# Mutational analysis of an antibody Fv modelled against a DUF7716 protein

The target is a DUF7716 domain-containing protein from Burkholderiales, and the sequence used here may represent a single domain of it.

Target sequence: MNSLTVNSYYKIDDLIEIVKNKEDRDSIYMVYVPDGTDDLSVGMQVYVGDVPDFDEDDNEVFPDFVGNNGLEVGYRRDQFQDVIDLAYRQKPTVSIDEVVECLNHYAEYDDFLDLS

The binder is an antibody Fv with the starting sequence: VH: QVQLLESGGKLVKPGGSLRLSCAASGFTFDDYLMIWIRQAPGKGLEWISYITDEGNLTIYADSLMGRFTISRDNAKNSLYLQMNSLRTEDTAVYYCARGDYVTLPNGRLLYLLEHWGQGTLVTVSS VL: DIVMTQSPLSLPVTPGEPASISCRSSQSLLRSDGDTYLEWYLQKPGQSPQLLIYLVSNRASGVPDRFSGSGSGTDFTLKISRVEAEDAGVYYCMQARKLPRTFGGGTKVEIK

Backbone model:
């Protein structure tokens, strides 16, 4: 079942639940955040939007909505899914707070946080 | 011609409330993010908050401590700043600005503050 | 928040002479995209701020080529090769690396 609507704002908590339940797998999307965002926090809104096109020189061309609203790429779909899936595989009882920590760790270190 | 006109600045006692307005004309208002910036008398500029084109996302400087609310009414081409629990350190000229973006050579987007209003003075004093 | 520090506070300049303004940030303004997010603004007397430079060294539209920006990491410089009377005002650096965007304290350029 696919419950993700592309080109929509989501509270990060709700988006994590959709991805955990694999209800996003028929969608092609990118997770955008406000330009200059340091860390995600629980309850924060992110934008689930279309992936960029490419120009003749293989440069990404982002949707106008991204530029018009001062957004930047937070996570590509594959990265977002992998972090969340690994968090729940490591610790099936992982909290939303801990999943957000995993996402932030990945964004800073390009590596997965080891949950104990 | 892009025009931004702030209004509503006046003298207010500490603890009071005030709503500022920014009237926009000369462009399609609901296509742009909007920003508030302030400048205390004789001091520098301080970024305050921004709001996305449809109002879905708002961001504030931590220094406001939840006392200010940015909003917009796209049908009226207007941006607002609701200020509560005002303090003497909130005394400033308040500017609205339109966020414009440029596409960088690598395809990335950067928003810039190229269009500013003339400002409205808020004075918080006993 | 990233703290932006400017020097000097005031800079009296004779017309035709060069001017140089320093700006330092408390953290690197380099992002992973390889760009450094430093901007310069000018506020002329009685006017609203106007953008001069973005991404350290790119002049905004209509900005004369006597204005140039340089620097990297945490240290930045705005230079005016030959100051004109119309260049009088307060110059601000601003970082766009992290929210909230933050400004330096300003450098007042006065024409003698």
């Amino acid at each position: 079942m696919n419950s993700l609507t592309v080109n929509s704002y989501y509270k990060i908590d709700d988006l994590i639940e959709i991805v955990k339940n694999k209800e996003d797998r028929d969608s092609i999307y990118m997770v955008y955040v406000p330009d200059g965002t340091d860390d995600l926090s629980v309850g924060m809104q992110v934008y689930v939007g279309d992936v960029p096109d490419f120009d003749e020189d293989d440069n990404e061309v982002f949707p106008d909505f991204v530029g018009n609203n001062g957004l930047e790429v937070g996570y590509r779909r594959d990265q977002f899914q992998d972090v969340i899936d690994l968090a729940y595989r490591q610790k099936p009882t992982v909290s939303i707070d801990e999943v957000v920590e995993c996402l932030n760790h990945y964004a800073e270190y390009d590596d997965f946080l080891d949950l104990s | 011609q892009v025009q931004l006109l702030e209004s509503g600045g006046k003298l207010v006692k500490p603890g009071g409330s005030l709503r500022l307005s920014c009237a926009a004309s000369g462009f399609t208002f609901d296509d742009y993010l909007m920003i508030w910036i302030r400048q205390a008398p004789g001091k520098g500029l301080e970024w305050i908050s921004y709001i996305t084109d449809e109002g879905n996302l708002t961001i504030y400087a931590d220094s406001l401590m939840g006392r200010f609310t940015i909003s917009r009414d796209n049908a009226k081409n207007s941006l607002y700043l609701q200020m509560n629990s005002l303090r003497t350190e909130d005394t400033a000229v308040y500017y609205c600005a339109r966020g414009d973006y440029v596409t960088l050579p690598n395809g990335r987007l950067l928003y810039l503050l190229e269009h500013w209003g003339q400002g409205t003075l808020v004075t918080v004093s006993s | 928040d990233i703290v932006m520090t400017q020097s000097p506070l005031s800079l009296p300049v004779t017309p035709g002479e060069p001017a140089s303004i320093s700006c330092r940030s408390s953290q690197s303004l380099l992002r992973s995209d390889g760009d450094t997010y430093l901007e310069w603004y000018l506020q002329k007397p009685g006017q609203s701020p106007q953008l001069l430079i973005y991404l350290v060294s790119n002049r905004a539209s209509g900005v004369p080529d006597r204005f140039s920006g340089s620097g990297s990491g945490t240290d930045f410089t705005l230079k005016i090769s030959r100051v004109e009377a119309e260049d009088a005002g307060v110059y601000y650096c601003m970082q766009a690396r992290k929210l909230p965007r933050t400004f330096g304290g300003g450098t007042k350029v006065e024409i003698k």

The site comprises a helical stretch from F65 to N69, the adjoining G70, L71 and E72, and an acidic loop from D35 to D38, with Y9, P34, Q45, N59, E60 and F62 also taking part. Target residues carry no prefix, whereas H: and L: mark the binder's heavy and light chains, each numbered sequentially. In the starting model, the heavy-chain complementarity-determining regions (CDRs) meet the helix, while L:R31, L:K98 and L:R101 form salt bridges with the target's acidic residues.

All structures and outcomes are computed predictions of the interface, and none has been tested by experiment. Each variant is built on and compared with the best design so far, termed the template.

## H:D53T

The mutation H:D53T, in CDR-H2, is predicted to improve binding and is carried forward. Aspartate rests against N69 and hydrogen-bonds to it through both backbone and side chain. Threonine preserves these interactions and also packs against N68. Its branched, uncharged side chain plausibly fits this pair of neutral amides better while still supplying a polar group.

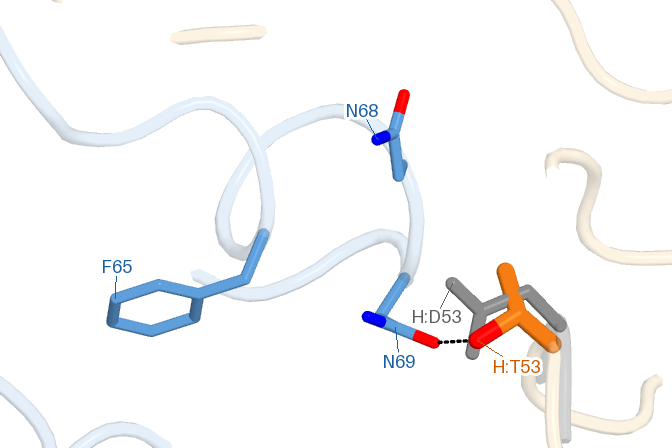
H:D53T beside target F65, N68 and N69, with the old side chain in gray, the new one in orange and target residues in blue. Here and below, any dashes link polar atoms that lie close in one sampled model; the text follows the consensus of the predictions, so the two can differ.

## H:G107P/L109F

With H:G107P/L109F in CDR-H3, the modelled interface deteriorates, and the template is retained. Proline loses the glycine's marginal contact with E60 and F62, whereas phenylalanine keeps the leucine's packing against V66 and G67 and adds F62. Proline may restrict the loop unfavorably, or the ring may fit poorly, but the effects cannot be separated.

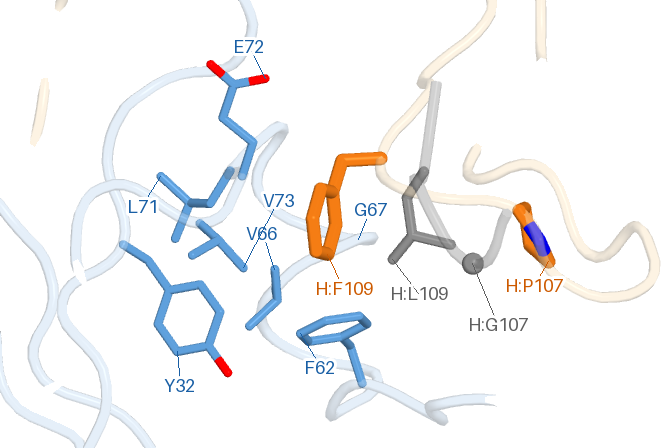
H:G107P/L109F with nearby target residues, including F62, V66 and G67.

## H:T52S/L110V

The variant H:T52S/L110V is superior by the score and becomes the template. Both side chains shrink and lose contact: H:S52 in CDR-H2 only grazes Y9 and N69, where threonine packs against N69, and H:V110 in CDR-H3 gives up a faint contact with D35.

The gains appear elsewhere. The H:P105 backbone hydrogen-bonds to N59, H:Y111 bonds to the V66 backbone, and H:L109 exchanges G67 for F62, although L:L99 loses its packing against P34. The smaller residues may let CDR-H3 settle more favorably, but neither mutation can be credited alone.

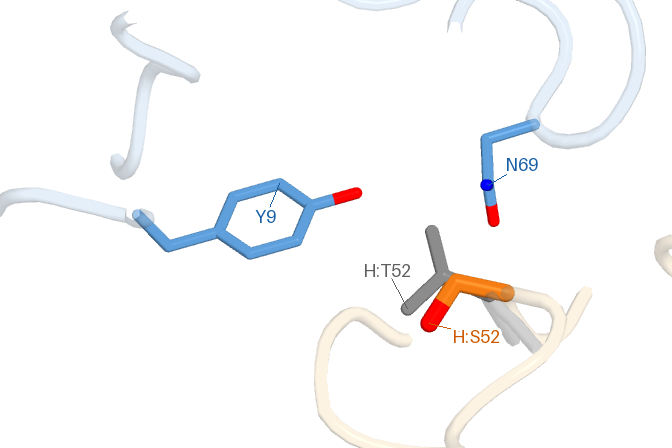
H:T52S with target Y9 and N69.

## H:I59H/Y111W

Combining H:I59H with H:Y111W is predicted to destabilize the complex greatly, and neither is kept. In the template, H:I59 of CDR-H2 lies against P34, while H:Y111 of CDR-H3 packs among D35, G67, G70 and L71 and hydrogen-bonds to the backbone of V66 and L71. Histidine makes no stable contact. Tryptophan retains much of the packing but loses L71 and the hydrogen bonds, probably because its larger ring cannot place a donor where the tyrosine hydroxyl sits. Either mutation could account for the decline.

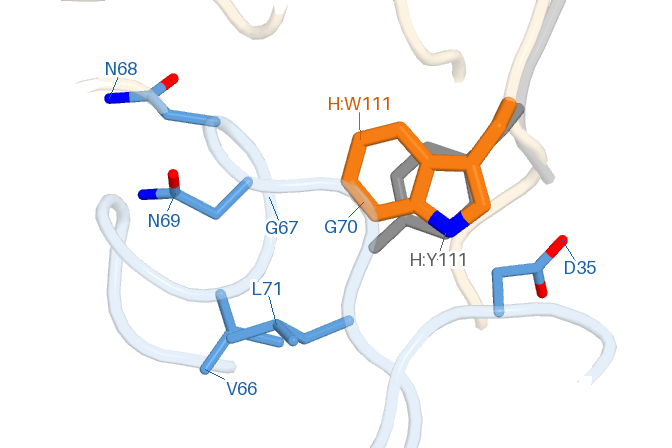
H:Y111W with target D35 and the segment from V66 to L71.

## H:Y111R

On its own, H:Y111R is far inferior by the score, so tyrosine stays. Arginine forms a hydrogen bond to the G67 backbone but reproduces neither the tyrosine's packing nor its bonds to V66 and L71. Nearby, H:Y101 gains a bond to N68 and H:L109 moves from F62 to G67. A flexible, charged donor appears to be a poor substitute for a flat ring with a precisely positioned hydroxyl.

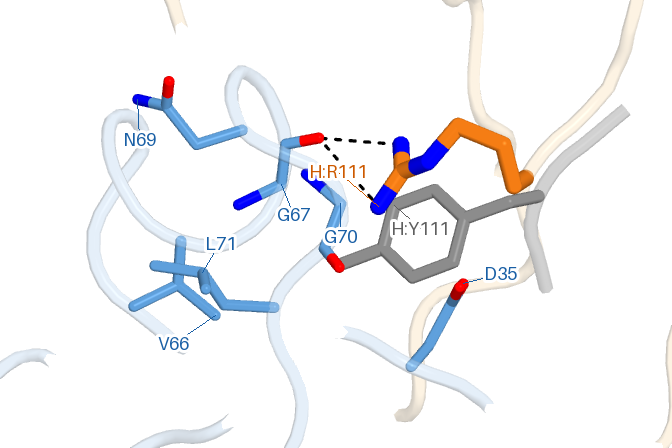
H:Y111R with target D35, V66, G67, N69, G70 and L71.

## H:Y101K

The modelled interface deteriorates sharply with H:Y101K in CDR-H3, and the variant is set aside. Lysine keeps the tyrosine's contact with G67 and adds a hydrogen bond to N68, while H:Y50 and H:E54 gain contacts of their own. However, the backbone bonds from H:L33 to N68 and from H:P105 to N59 disappear, as does the packing of H:L109 against F62. The aromatic ring may therefore help to position the surrounding loops.

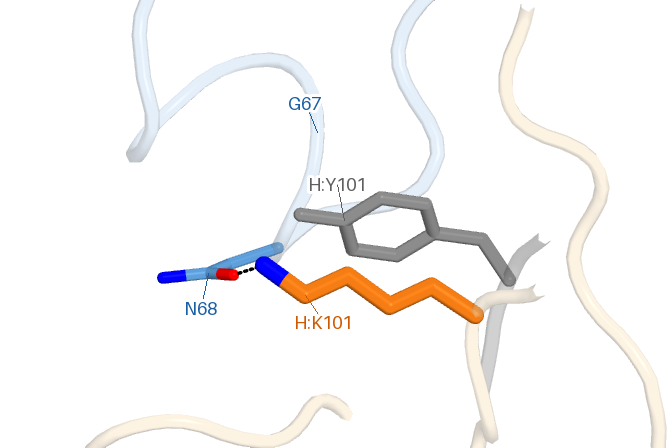
H:Y101K with target G67 and N68.

## L:R31F

The CDR-L1 mutation L:R31F is predicted to impair binding severely and is not adopted. Arginine forms salt bridges with D35 and E72, which phenylalanine cannot do. The new residue cannot be placed reliably, so its contacts are unknown, but the loss of charge pairing at this acidic patch is a likely cause.

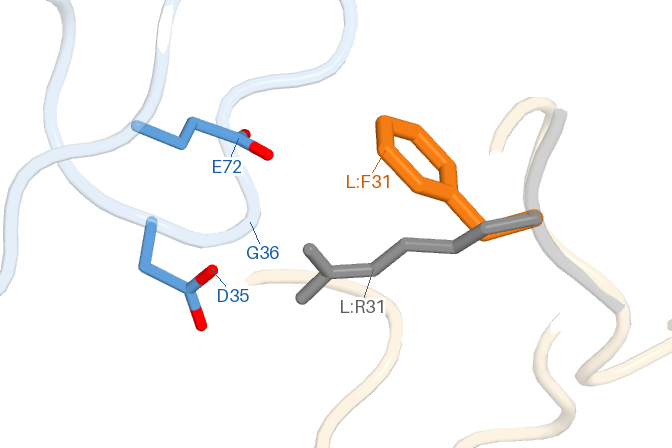
L:R31F, superimposed on the template's pose, with target D35, G36 and E72.

## H:T53N/I59V

A large destabilization of the complex is predicted for H:T53N/I59V, which leaves the template unchanged. Valine maintains the isoleucine's contact with P34, but asparagine packs only against N68, losing the threonine's packing and hydrogen bonds at N69. The binder also shifts on the target, and H:L109 leaves F62. Disengagement from N69 is a plausible explanation, although a contribution from valine cannot be excluded.

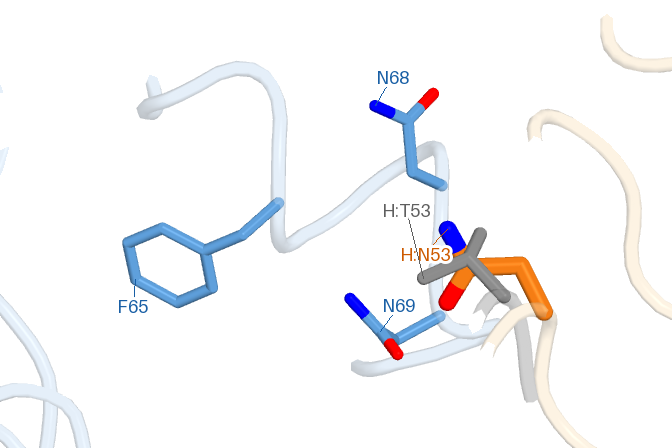
H:T53N with target F65, N68 and N69.

## H:Y50F

The modelled interface is essentially unchanged by H:Y50F in CDR-H2, and the template keeps tyrosine. That residue only brushes P34 and N69, and phenylalanine retains the faint contact with P34. In this template, the hydroxyl seems to contribute little.

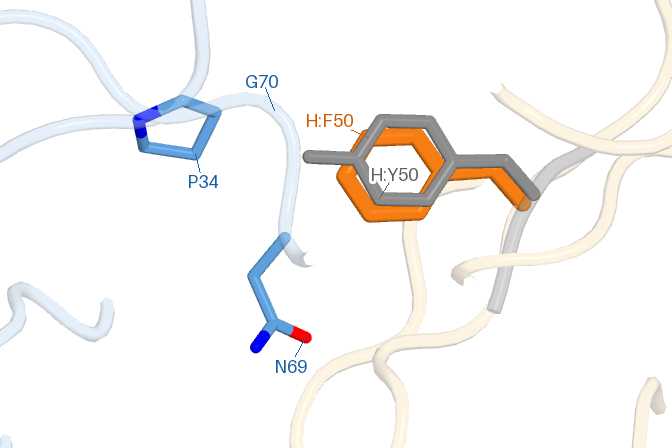
H:Y50F with target P34, N69 and G70.

## H:T53F/L:K98R

Together, H:T53F/L:K98R are predicted to impair binding greatly, and both are discarded. Phenylalanine still lies against N68 and N69 but lacks the threonine's hydrogen bonds to N69. In CDR-L3, arginine preserves the lysine's salt bridge with D38 without its packing, and elsewhere H:L109 loses F62. The result again suggests that polar contact with N69 matters, though it does not isolate that effect.

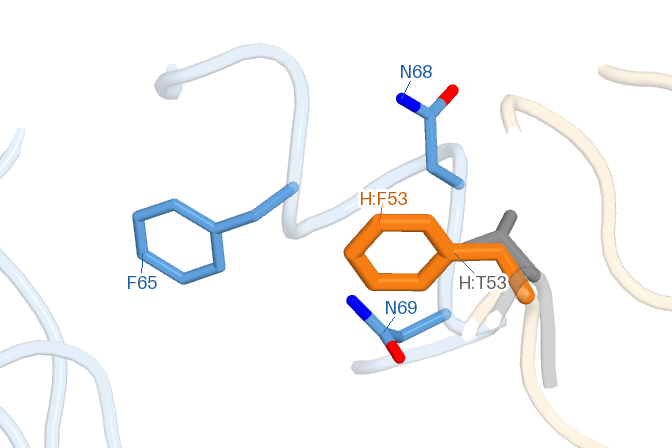
H:T53F with target F65, N68 and N69.

## H:L33S

By the score, H:L33S in CDR-H1 is about equal to the template, which is retained. Like leucine, serine packs against N69 and forms a main-chain hydrogen bond with the N68 backbone, an interaction that needs no particular side chain. H:Y50 gains packing and a hydrogen bond at N69, perhaps offsetting the separation of H:L109 from F62.

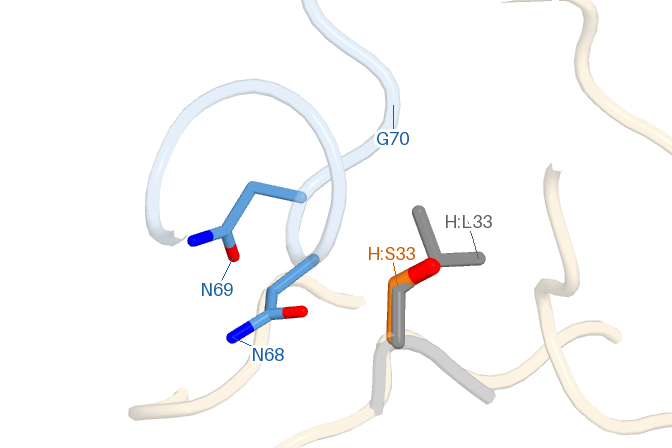
H:L33S with target N68, N69 and G70.

## H:L33F

At the same position, H:L33F is predicted to stabilize the complex and enters the template. Phenylalanine keeps the backbone bond with N68 and the packing against N69, and extends onto G70. Because glycine leaves the target backbone exposed, it offers a suitable surface for a flat ring. H:Y50 also gains a bond to the N69 backbone, but this occurs with serine too, so the advantage more likely comes from covering G70 while H:L109 stays on F62.

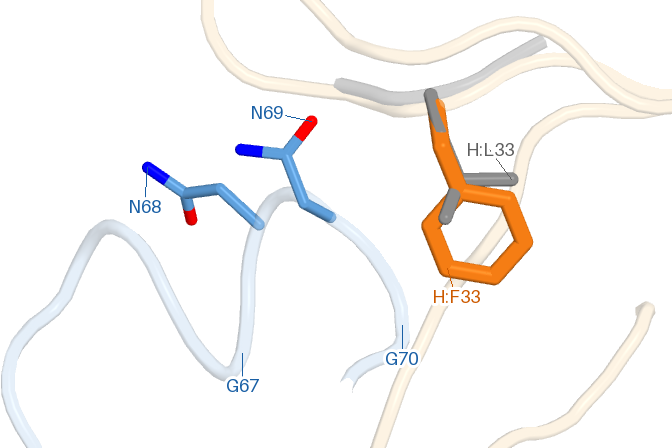
H:L33F with target G67, N68, N69 and G70.

## H:G107N

No appreciable change in binding is predicted for H:G107N, and glycine remains. Whereas glycine only skirts N59, E60 and F62, asparagine hydrogen-bonds to D55 and the E60 backbone. In the same loop, H:P105 loses its bond to N59 and H:L109 its packing against F62, so gains and losses may cancel.

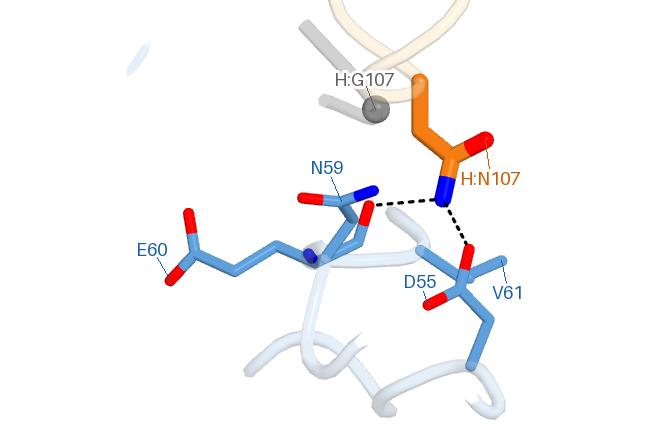
H:G107N with target D55, N59, E60 and V61.

## H:Y32R/L:L99A

The modelled interface neither improves nor deteriorates noticeably with H:Y32R/L:L99A, and the pair is not carried forward. In CDR-H1, tyrosine and arginine alike scarcely reach N68. In CDR-L3, alanine reproduces the leucine's packing and backbone hydrogen bond with G36, suggesting that this contact depends little on side-chain length.

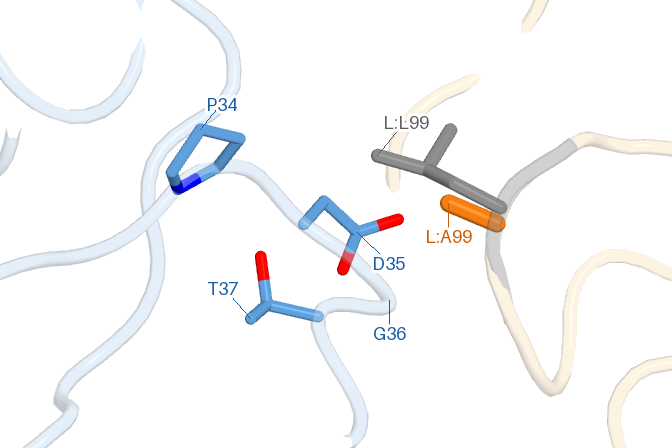
L:L99A with target P34, D35, G36 and T37.

## L:R97W

The CDR-L3 variant L:R97W is comparable by the score, and the template stands. Both residues make only glancing contact with G36, which may explain the tolerance of such different chemistry. H:L57 loses its packing against Q45 without evident cost.

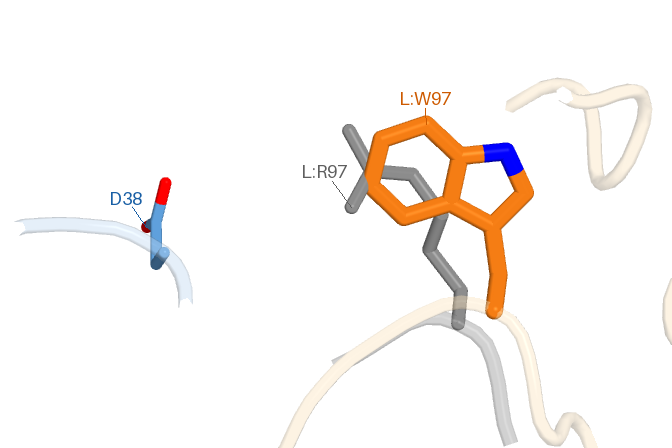
L:R97W with target D38.

## The resulting design and the preferences of the site

The best design overall carries H:L33F/T52S/D53T/L110V with an unchanged light chain. It is far superior to the starting design by the score, and its interface is predicted with confidence.

Final sequence: VH: QVQLLESGGKLVKPGGSLRLSCAASGFTFDDYFMIWIRQAPGKGLEWISYISTEGNLTIYADSLMGRFTISRDNAKNSLYLQMNSLRTEDTAVYYCARGDYVTLPNGRLVYLLEHWGQGTLVTVSS VL: DIVMTQSPLSLPVTPGEPASISCRSSQSLLRSDGDTYLEWYLQKPGQSPQLLIYLVSNRASGVPDRFSGSGSGTDFTLKISRVEAEDAGVYYCMQARKLPRTFGGGTKVEIK

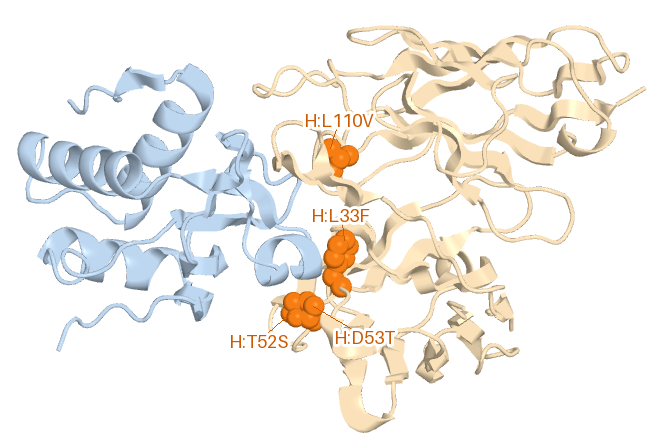
The final complex, with the target in pale blue, the binder in pale orange and the side chains that differ from the start as orange spheres.

The predictions favor a binder that covers the segment from V66 to L71 with aromatic rings and satisfies its polar groups. Tyrosine at H:111 combines packing with hydrogen bonds to the target backbone, tyrosine at H:101 lies over G67, and phenylalanine at H:33 reaches G70. At H:53, the preferred residue is the small, polar threonine, which packs against N68 and bonds to N69. Serine at H:52 and valine at H:110 are favored as a pair.

On the acidic side, the models favor positive charge, most clearly arginine at L:31 opposite D35 and E72. L:K98 and L:R101 pair with D38 and D35, respectively, although their individual contributions are untested. Positions H:32, H:50, L:97 and L:99 tolerate the replacements examined.

The predictions argue against exchanging H:Y101 or H:Y111 for long basic residues and against making L:31 hydrophobic. With less certainty, because the mutations occur in pairs, they also disfavor larger residues at H:53, tryptophan at H:111 and proline at H:107. A new contact is not in itself an advantage, particularly when established contacts nearby are lost.